Scientist: The binder, a nanobody, covers a patch of strands and neighbouring loops on bacterial 5-hydroxyisourate hydrolase.

The target sequence is MSGITTHVLDTAKGKPGKGIQVTLEKKSGNEYQRIGGGKTNDDGRLPGLLADDHELESGIYRISFDTGSYYKSEGLKCFYPEASIVFEIENPTEHFHVPLLISGYGYSTYRGS

The starting nanobody is QVQLQESGGGLVQAGGSLRLSCAASGTGFRIIEMGWYRQAPGKEREFVAAINSNGFPVYADSVKGRFTISRDNAKNTVYLQMNSLKPEDTAVYYCAVDAVDRSTRREEYYWGQGTQVTVSS

This is the structural model for those sequences.
Amino acid sequence: MSGITTHVLDTAKGKPGKGIQVTLEKKSGNEYQRIGGGKTNDDGRLPGLLADDHELESGIYRISFDTGSYYKSEGLKCFYPEASIVFEIENPTEHFHVPLLISGYGYSTYRGS
Amino acid sequence: QVQLQESGGGLVQAGGSLRLSCAASGTGFRIIEMGWYRQAPGKEREFVAAINSNGFPVYADSVKGRFTISRDNAKNTVYLQMNSLKPEDTAVYYCAVDAVDRSTRREEYYWGQGTQVTVSS
């Protein structure tokens, strides 16, 4: 059972982060290569972030969120046009939940499993 | 398939407390996140709180400090302790569960039927 999932929540407004472009990359040498992505749905979730048959490998990953477009759609100025989180997978048979919590003055993430 | 059973709603005076419960049942899934949303009449559904499998909680700003989310992994049950309730908390509260099907590895999302919470002045 493996995979990477995400969920974008606007904790200041109590809303899902709908319609946010997400890009998932894996580090190869000094470069990142795109392995998945899409836009969050009405609930702020992204089913199919990775293809169902994608085989995870150990290594360094980067997940990036187009937070600028979200804030623009909400009519707000944005200090964070993008949020990027780098994480490492040692055991690719595990499940990795990497959510983004956004607010007016910051963002945060945490690891779920 | 995951099945959700919510309970604990009702009528309470402002300043009072309620505790909501949502039990998830079924086989062949891993639950990765459980949470609560609410919808007041004429408003969009809003996020209230969520908790991951490791017990890490997240709260909307409007309820932080008054509501506490907790989880019993052995029972696949999430709880929402709601203290210092205000009339603005009046809504139908929905349990939400993010699960991964163990065989297909696909994410699946489940919603409860909702339980009414009414806070009178």

Colleague: Numbering runs sequentially along each chain, without an antibody scheme. All the structures and binding effects here are predicted, not measured.

Scientist: What happens with p.Asp98Lys and p.Arg106Tyr, both in the nanobody's CDR3?

Colleague: That design is expected to be a much weaker binder. Originally, Asp98 forms a salt bridge with target Arg45, and Arg106 with target Asp52. The variant has no reliably predicted placement. Lysine might repel Arg45, but the two changes can't be separated.

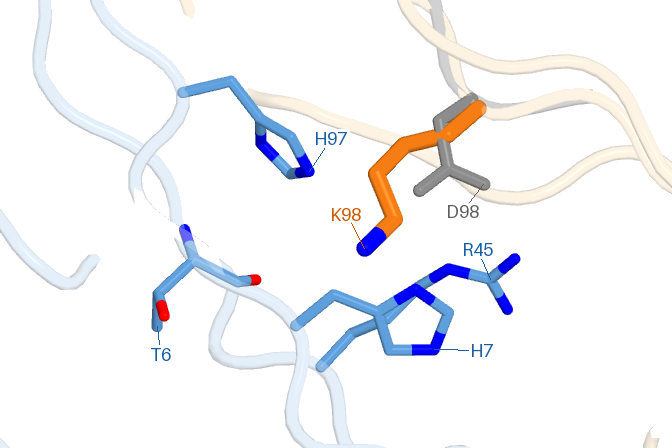
The p.Asp98Lys variant is overlaid on the earlier pose near target His7, Arg45 and His97, with the old side chain gray, the new orange and target residues blue. These views use one predicted model apiece and draw its polar contacts as dashes; only those that persist from model to model count as bonds in the text.

Scientist: And p.Arg106Lys on its own?

Colleague: A weaker binder is expected. Lysine keeps the positive charge but only grazes target Asp52, and the salt bridge disappears. Arginine's longer reach and broader charged tip probably suit that gap better.

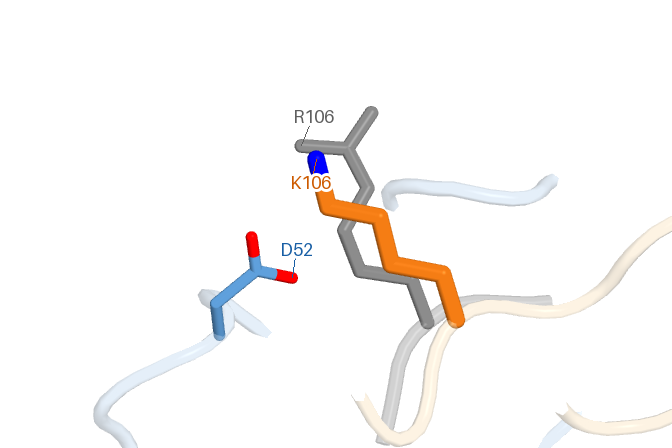
The p.Arg106Lys change is shown with target Asp52.

Scientist: What about p.Tyr109Val, also in CDR3?

Colleague: It is expected to be a stronger binder and becomes the current lead. Tyrosine lies against target Arg45 and Pro47, while valine touches only Arg45. Elsewhere, binder Glu33 gains a salt bridge to Arg45 and loses its hydrogen bond to target Tyr110. Binder Asn54 and Arg105 also gain hydrogen bonds. Removing the ring may let the surfaces settle differently.

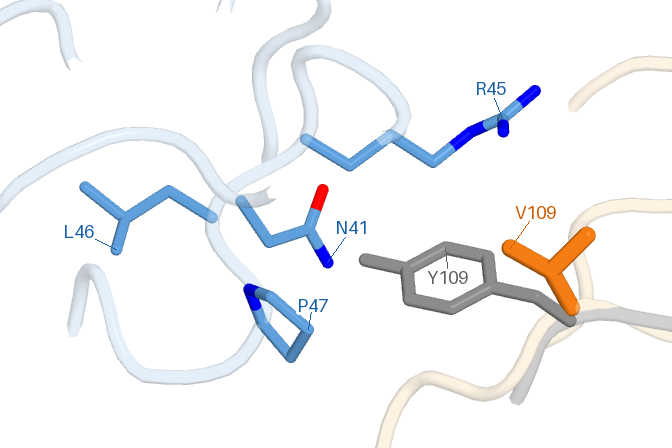
The p.Tyr109Val change is shown near target Arg45 and Pro47.

Scientist: With Val109 carried forward, how do p.Asn52Phe in CDR2 and p.Ser103Val in CDR3 fare?

Colleague: Together they give what is expected to be a stronger binder, now the current lead. Asn52 touches target Tyr110 and Gly112 and hydrogen-bonds to the Arg111 backbone. Phenylalanine gives up that bond but extends its contacts to target His97 and Pro99, whose rings suit an aromatic neighbour. Binder Asn54 now bonds to Arg111, and Glu33 to His97. Neither residue at 103 makes lasting target contact, so Phe52 is the likelier contributor, though it isn't isolated.

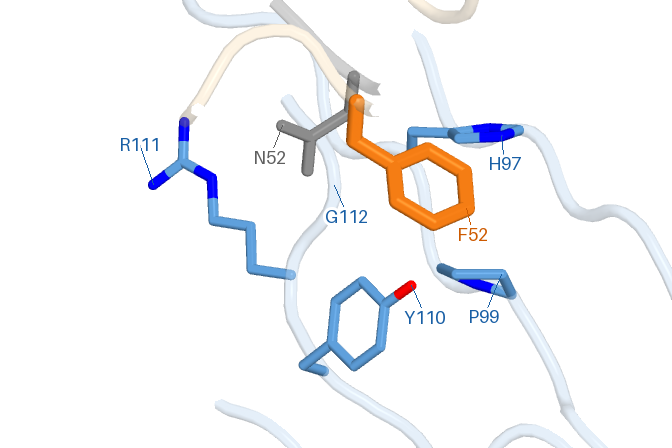
The p.Asn52Phe change is shown among target His97, Pro99, Tyr110 and Gly112.

Scientist: On that background, what does p.Asp98Leu do?

Colleague: Expected binding is about the same, so the current lead stays. Leucine loses the salt bridge to target Arg45 and only brushes that residue, Thr5 and His97. The bridge from position 98 therefore seems dispensable in this design.

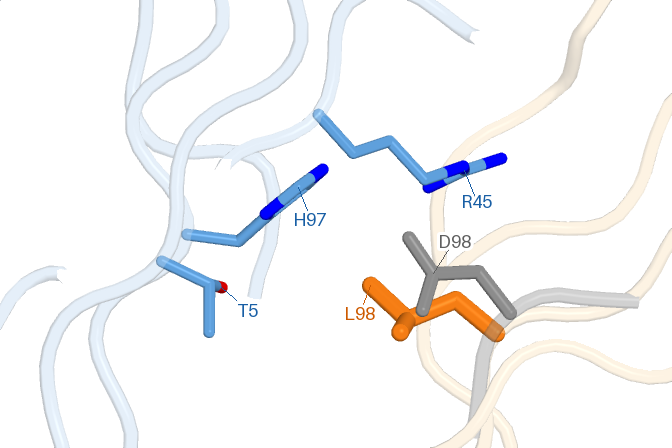
The p.Asp98Leu change is shown near target Thr5, Arg45 and His97.

Scientist: And p.Phe56Leu in CDR2 with p.Arg102Ser in CDR3?

Colleague: The design is expected to be neither stronger nor weaker, and isn't kept. Leucine rests against target Tyr110 as phenylalanine does, suggesting that a nonpolar side chain suffices there. Position 102 only skims target Met1 either way.

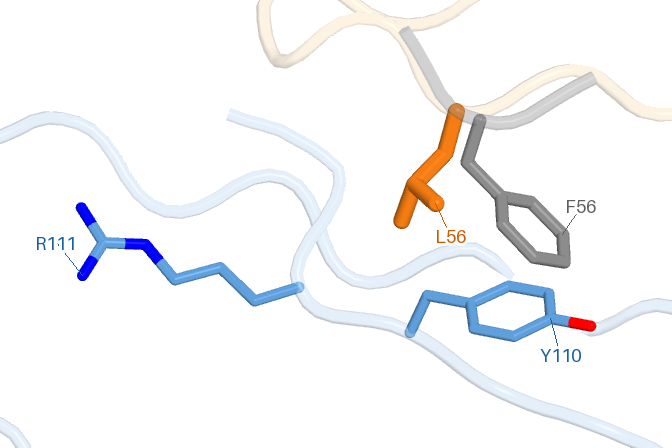
The p.Phe56Leu change is shown beside target Tyr110 and Arg111.

Scientist: How does p.Glu33Leu in CDR1 come out?

Colleague: It is expected to be a far weaker binder. Glu33 hydrogen-bonds to target His7 and His97 and pairs with the charge of Arg45. Leucine can do neither and just grazes His7. Binder Ser53 and Asn54 also lose backbone partners in the target's terminal loop.

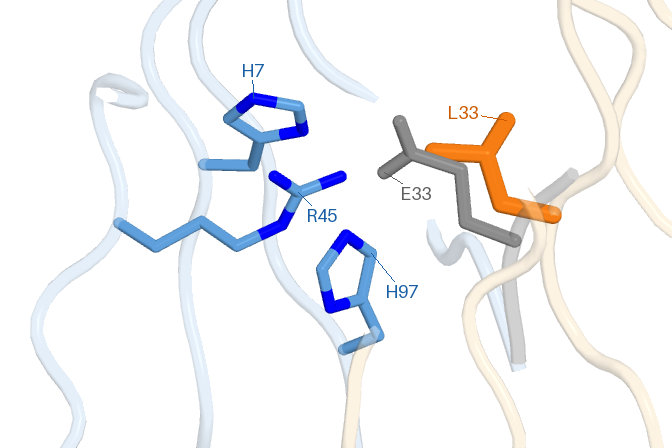
The p.Glu33Leu change is shown with target His7, Arg45 and His97.

Scientist: What about the smaller p.Glu33Val?

Colleague: A much weaker binder is expected here too. Valine loses the glutamate's polar bonds and scarcely reaches target His97. Binder Glu107 gains hydrogen bonds to target Thr5 and His95, apparently without compensating. Nonpolar side chains seem poorly matched to this polar cluster.

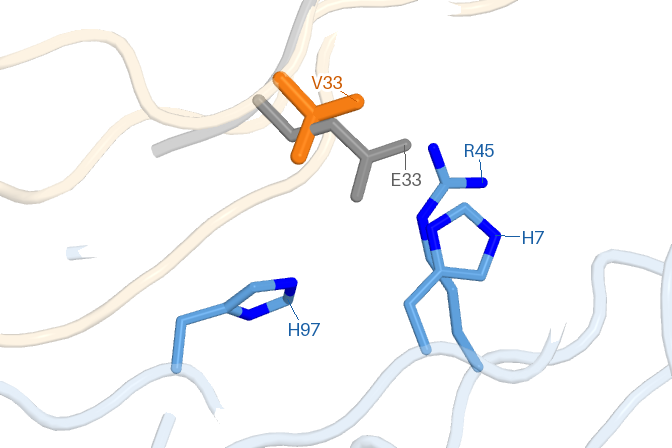
The p.Glu33Val change is shown near target His7, Arg45 and His97.

Scientist: Back in CDR2, what is predicted for p.Phe52Arg?

Colleague: Expect a far weaker binder. Arginine keeps contact with target Pro99, Tyr110 and Gly112, and adds a hydrogen bond to Tyr110. However, it loses His97, as does binder Glu33. A positive charge may be unwelcome in this partly nonpolar spot.

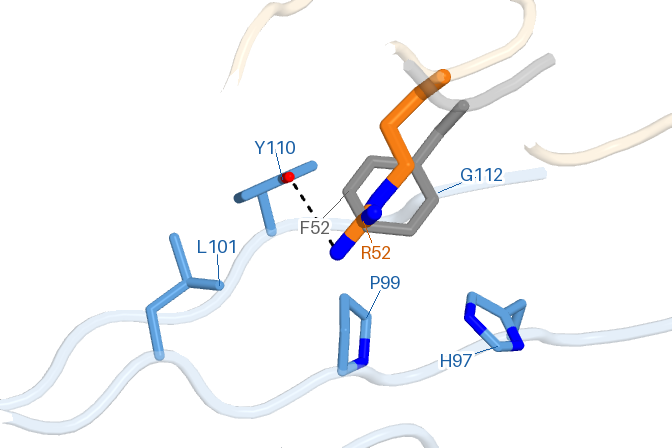
The p.Phe52Arg change is shown among target His97, Pro99 and Tyr110.

Scientist: And p.Phe52Leu together with p.Asp101Ser in CDR3?

Colleague: Little change in binding is expected, so the current lead stands. Leucine keeps target Tyr110 and trades His97, Pro99 and Gly112 for Leu101 as the nanobody repositions. Binder position 101 loses only a faint contact with target Met1. A sizeable nonpolar residue seems workable at 52 even without a ring.

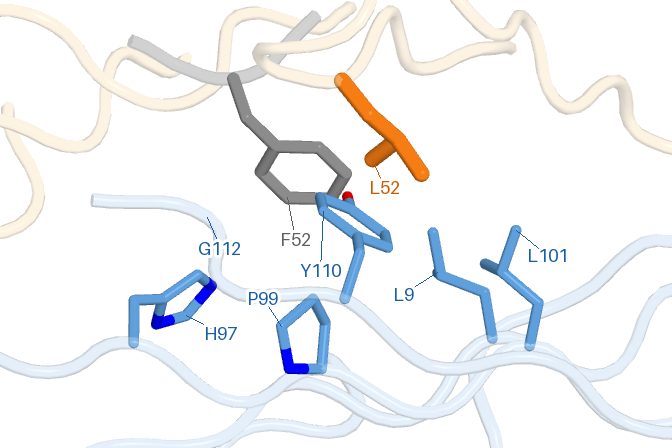
The p.Phe52Leu change is shown near target Pro99, Leu101 and Tyr110.

Scientist: What do p.Glu33Thr and the CDR2 change p.Tyr59Ser give?

Colleague: They give what is expected to be a much weaker binder. Threonine is polar but short and uncharged, and it merely brushes target His97 where glutamate engages His7, His97 and Arg45. Position 59 hardly touches target Thr11 before or after. The other variants at 33 point to glutamate's loss, though Ser59 may contribute.

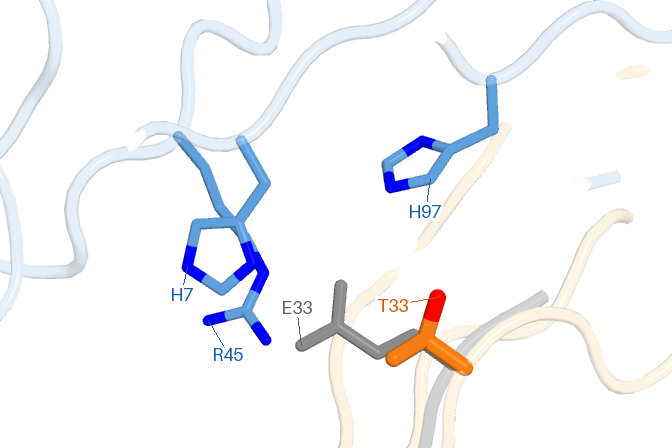
The p.Glu33Thr change is shown with target His7, Arg45 and His97.

Scientist: How about p.Asp98His?

Colleague: This one is expected to be a far weaker binder. Histidine still contacts target Arg45, with a hydrogen bond replacing the salt bridge. Since leucine loses that bridge at little predicted cost, the contacts don't explain the drop. The rigid ring may fit poorly.

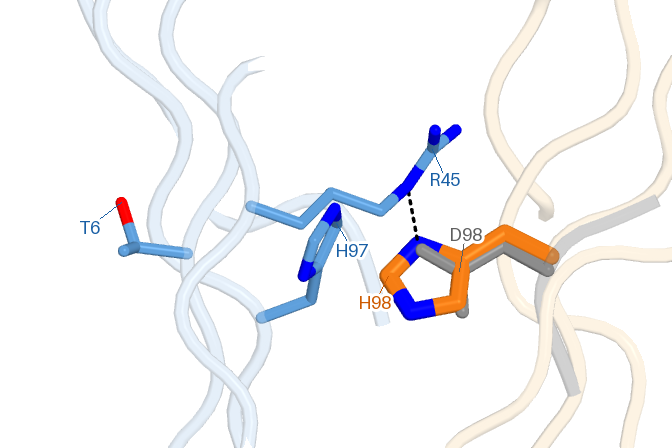
The p.Asp98His change is shown near target Thr6, Arg45 and His97.

Scientist: What follows from p.Glu107Arg in CDR3?

Colleague: A much weaker binder is the expectation. Both residues lie against target Thr5, and arginine adds a hydrogen bond to the Thr6 backbone. But it brings a positive charge close to target Arg45, and repulsion plausibly accounts for the nanobody's altered position. Framework Phe47 also loses its backbone bond to target Gly14.

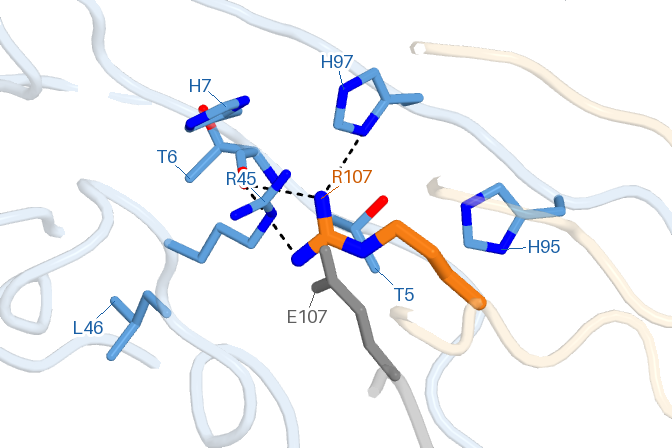
The p.Glu107Arg change is shown near target Thr5, Thr6 and Arg45.

Scientist: And the CDR2 neighbours p.Val58Met and p.Tyr59His?

Colleague: The pair is expected to make a far weaker binder. Valine touches target Leu101, and methionine reaches Leu9 as well. Position 59 still only skims target Thr11. Nothing in those contacts explains the loss, and neither change can be singled out.

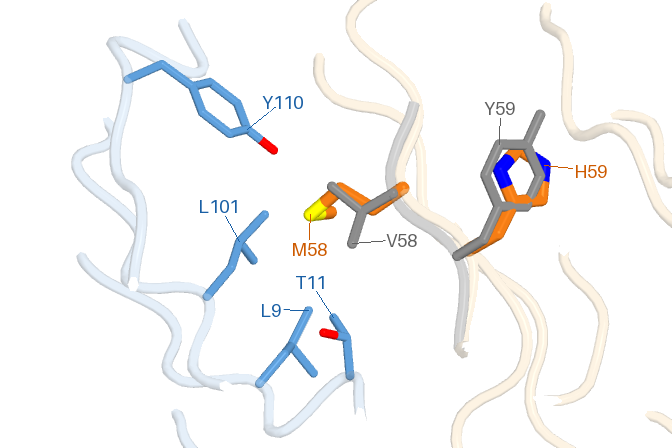
The p.Val58Met and p.Tyr59His changes are shown near target Leu9, Thr11 and Leu101.

Scientist: What about p.Glu33His with p.Asn54Thr in CDR2?

Colleague: Again, a much weaker binder is expected. Histidine keeps a hydrogen bond to target His7 and touches His97, but loses the salt bridge to Arg45. Thr54 leans on target Tyr110 instead of bonding to the Arg111 backbone, and the nanobody sits differently. Either change could contribute.

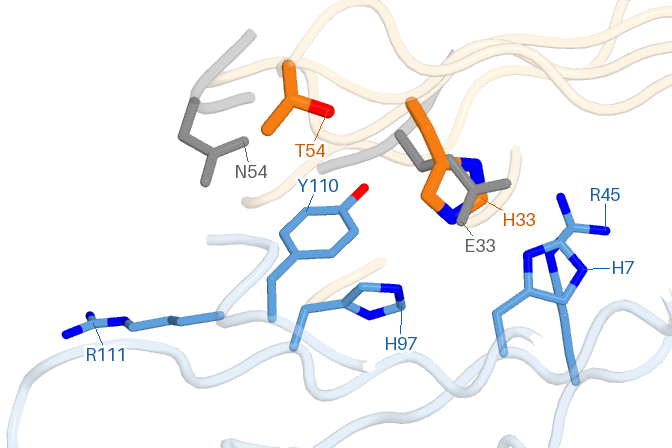
The p.Glu33His and p.Asn54Thr changes are shown with target His7, Arg45, His97, Tyr110 and Arg111.

Scientist: How do p.Val58Gln and p.Arg102Tyr fare?

Colleague: That design is expected to be a far weaker binder. Glutamine still meets target Leu101, but puts a polar amide against a nonpolar side chain. Tyr102 loses arginine's faint contact with target Met1. Both methionine and glutamine are longer than valine, so space at 58 may be tight, though neither appears alone.

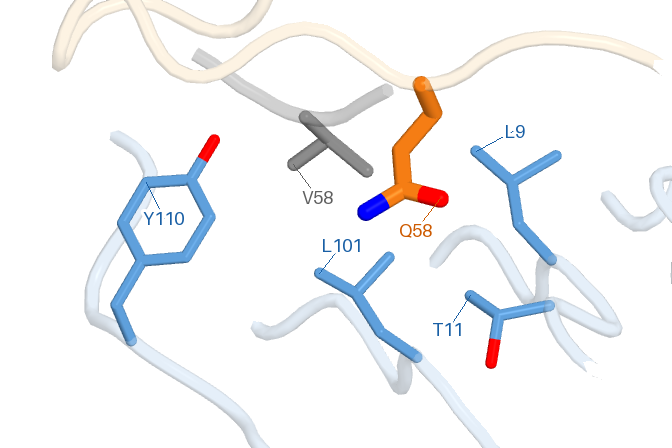
The p.Val58Gln change is shown near target Leu9 and Leu101.

Scientist: And p.Arg30Asn in CDR1 with p.Val109Asn?

Colleague: Expected binding is essentially unchanged, and the current lead remains. Asn30 keeps contact with target Met1 but loses arginine's hydrogen bond to the Ser113 backbone. Asn109 sits against target Arg45 as valine does, suggesting that modest size matters more there than polarity.

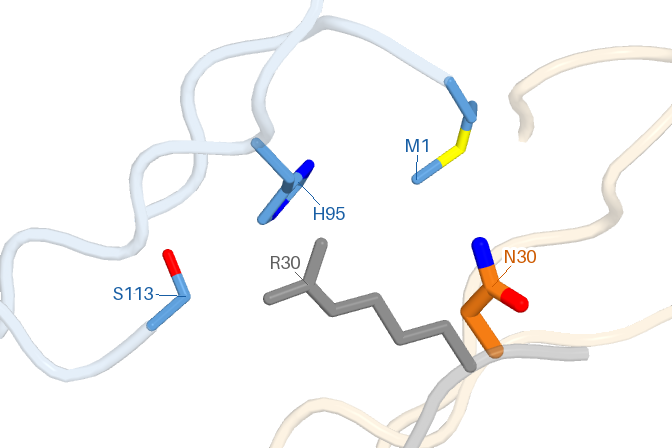
The p.Arg30Asn change is shown near target Met1 and Ser113.

Scientist: What happens with p.Phe52Val and p.Val109Ala?

Colleague: A much weaker binder is expected. Of phenylalanine's partners, valine retains only target Tyr110, while Ala109 no longer holds against target Arg45. The nanobody moves, losing hydrogen bonds to the target backbone at Thr11, Arg111 and Gly112. Both side chains may be too small, but their effects can't be separated.

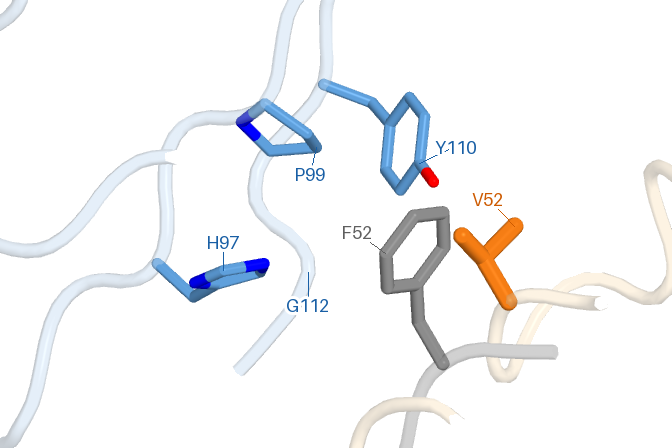
The p.Phe52Val change is shown among target His97, Pro99, Tyr110 and Gly112.

Scientist: Which design is best overall?

Colleague: The one carrying p.Tyr109Val, p.Asn52Phe and p.Ser103Val. It is expected to be a much stronger binder than the start, although confidence in its modelled interface is only moderate.

Its sequence is QVQLQESGGGLVQAGGSLRLSCAASGTGFRIIEMGWYRQAPGKEREFVAAIFSNGFPVYADSVKGRFTISRDNAKNTVYLQMNSLKPEDTAVYYCAVDAVDRVTRREEVYWGQGTQVTVSS

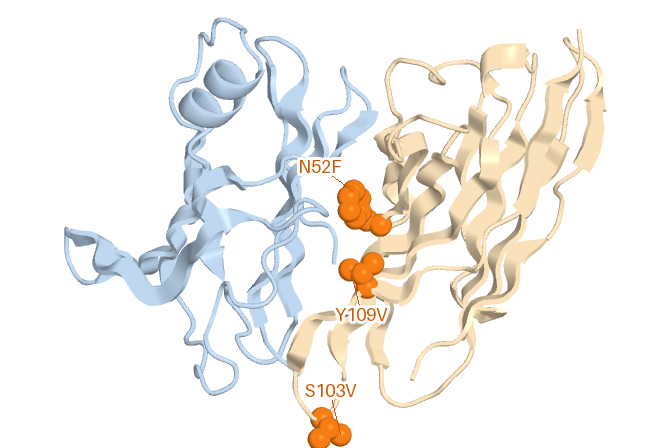
The final complex is shown with the target pale blue, the binder pale orange and side chains that differ from the start as orange spheres.

Scientist: So what does this target want from a binder?

Colleague: The predictions favor glutamate at binder position 33, facing target His7, His97 and Arg45. At 52 they favor a sizeable nonpolar residue, such as phenylalanine against target Pro99 and Tyr110. Position 56 takes phenylalanine or leucine, 58 seems to suit compact valine, and 109 a modest side chain that still reaches Arg45. Binder Phe47, Ser53, Asn54 and Asp61 add hydrogen bonds to the target backbone, and arginine is favored over lysine at 106 in the starting design.

They disfavor replacing Glu33, putting arginine at 52 or histidine at 98, and bringing positive charge near target Arg45. With less certainty, they also argue against lengthening 58 or shrinking 52 and 109 together.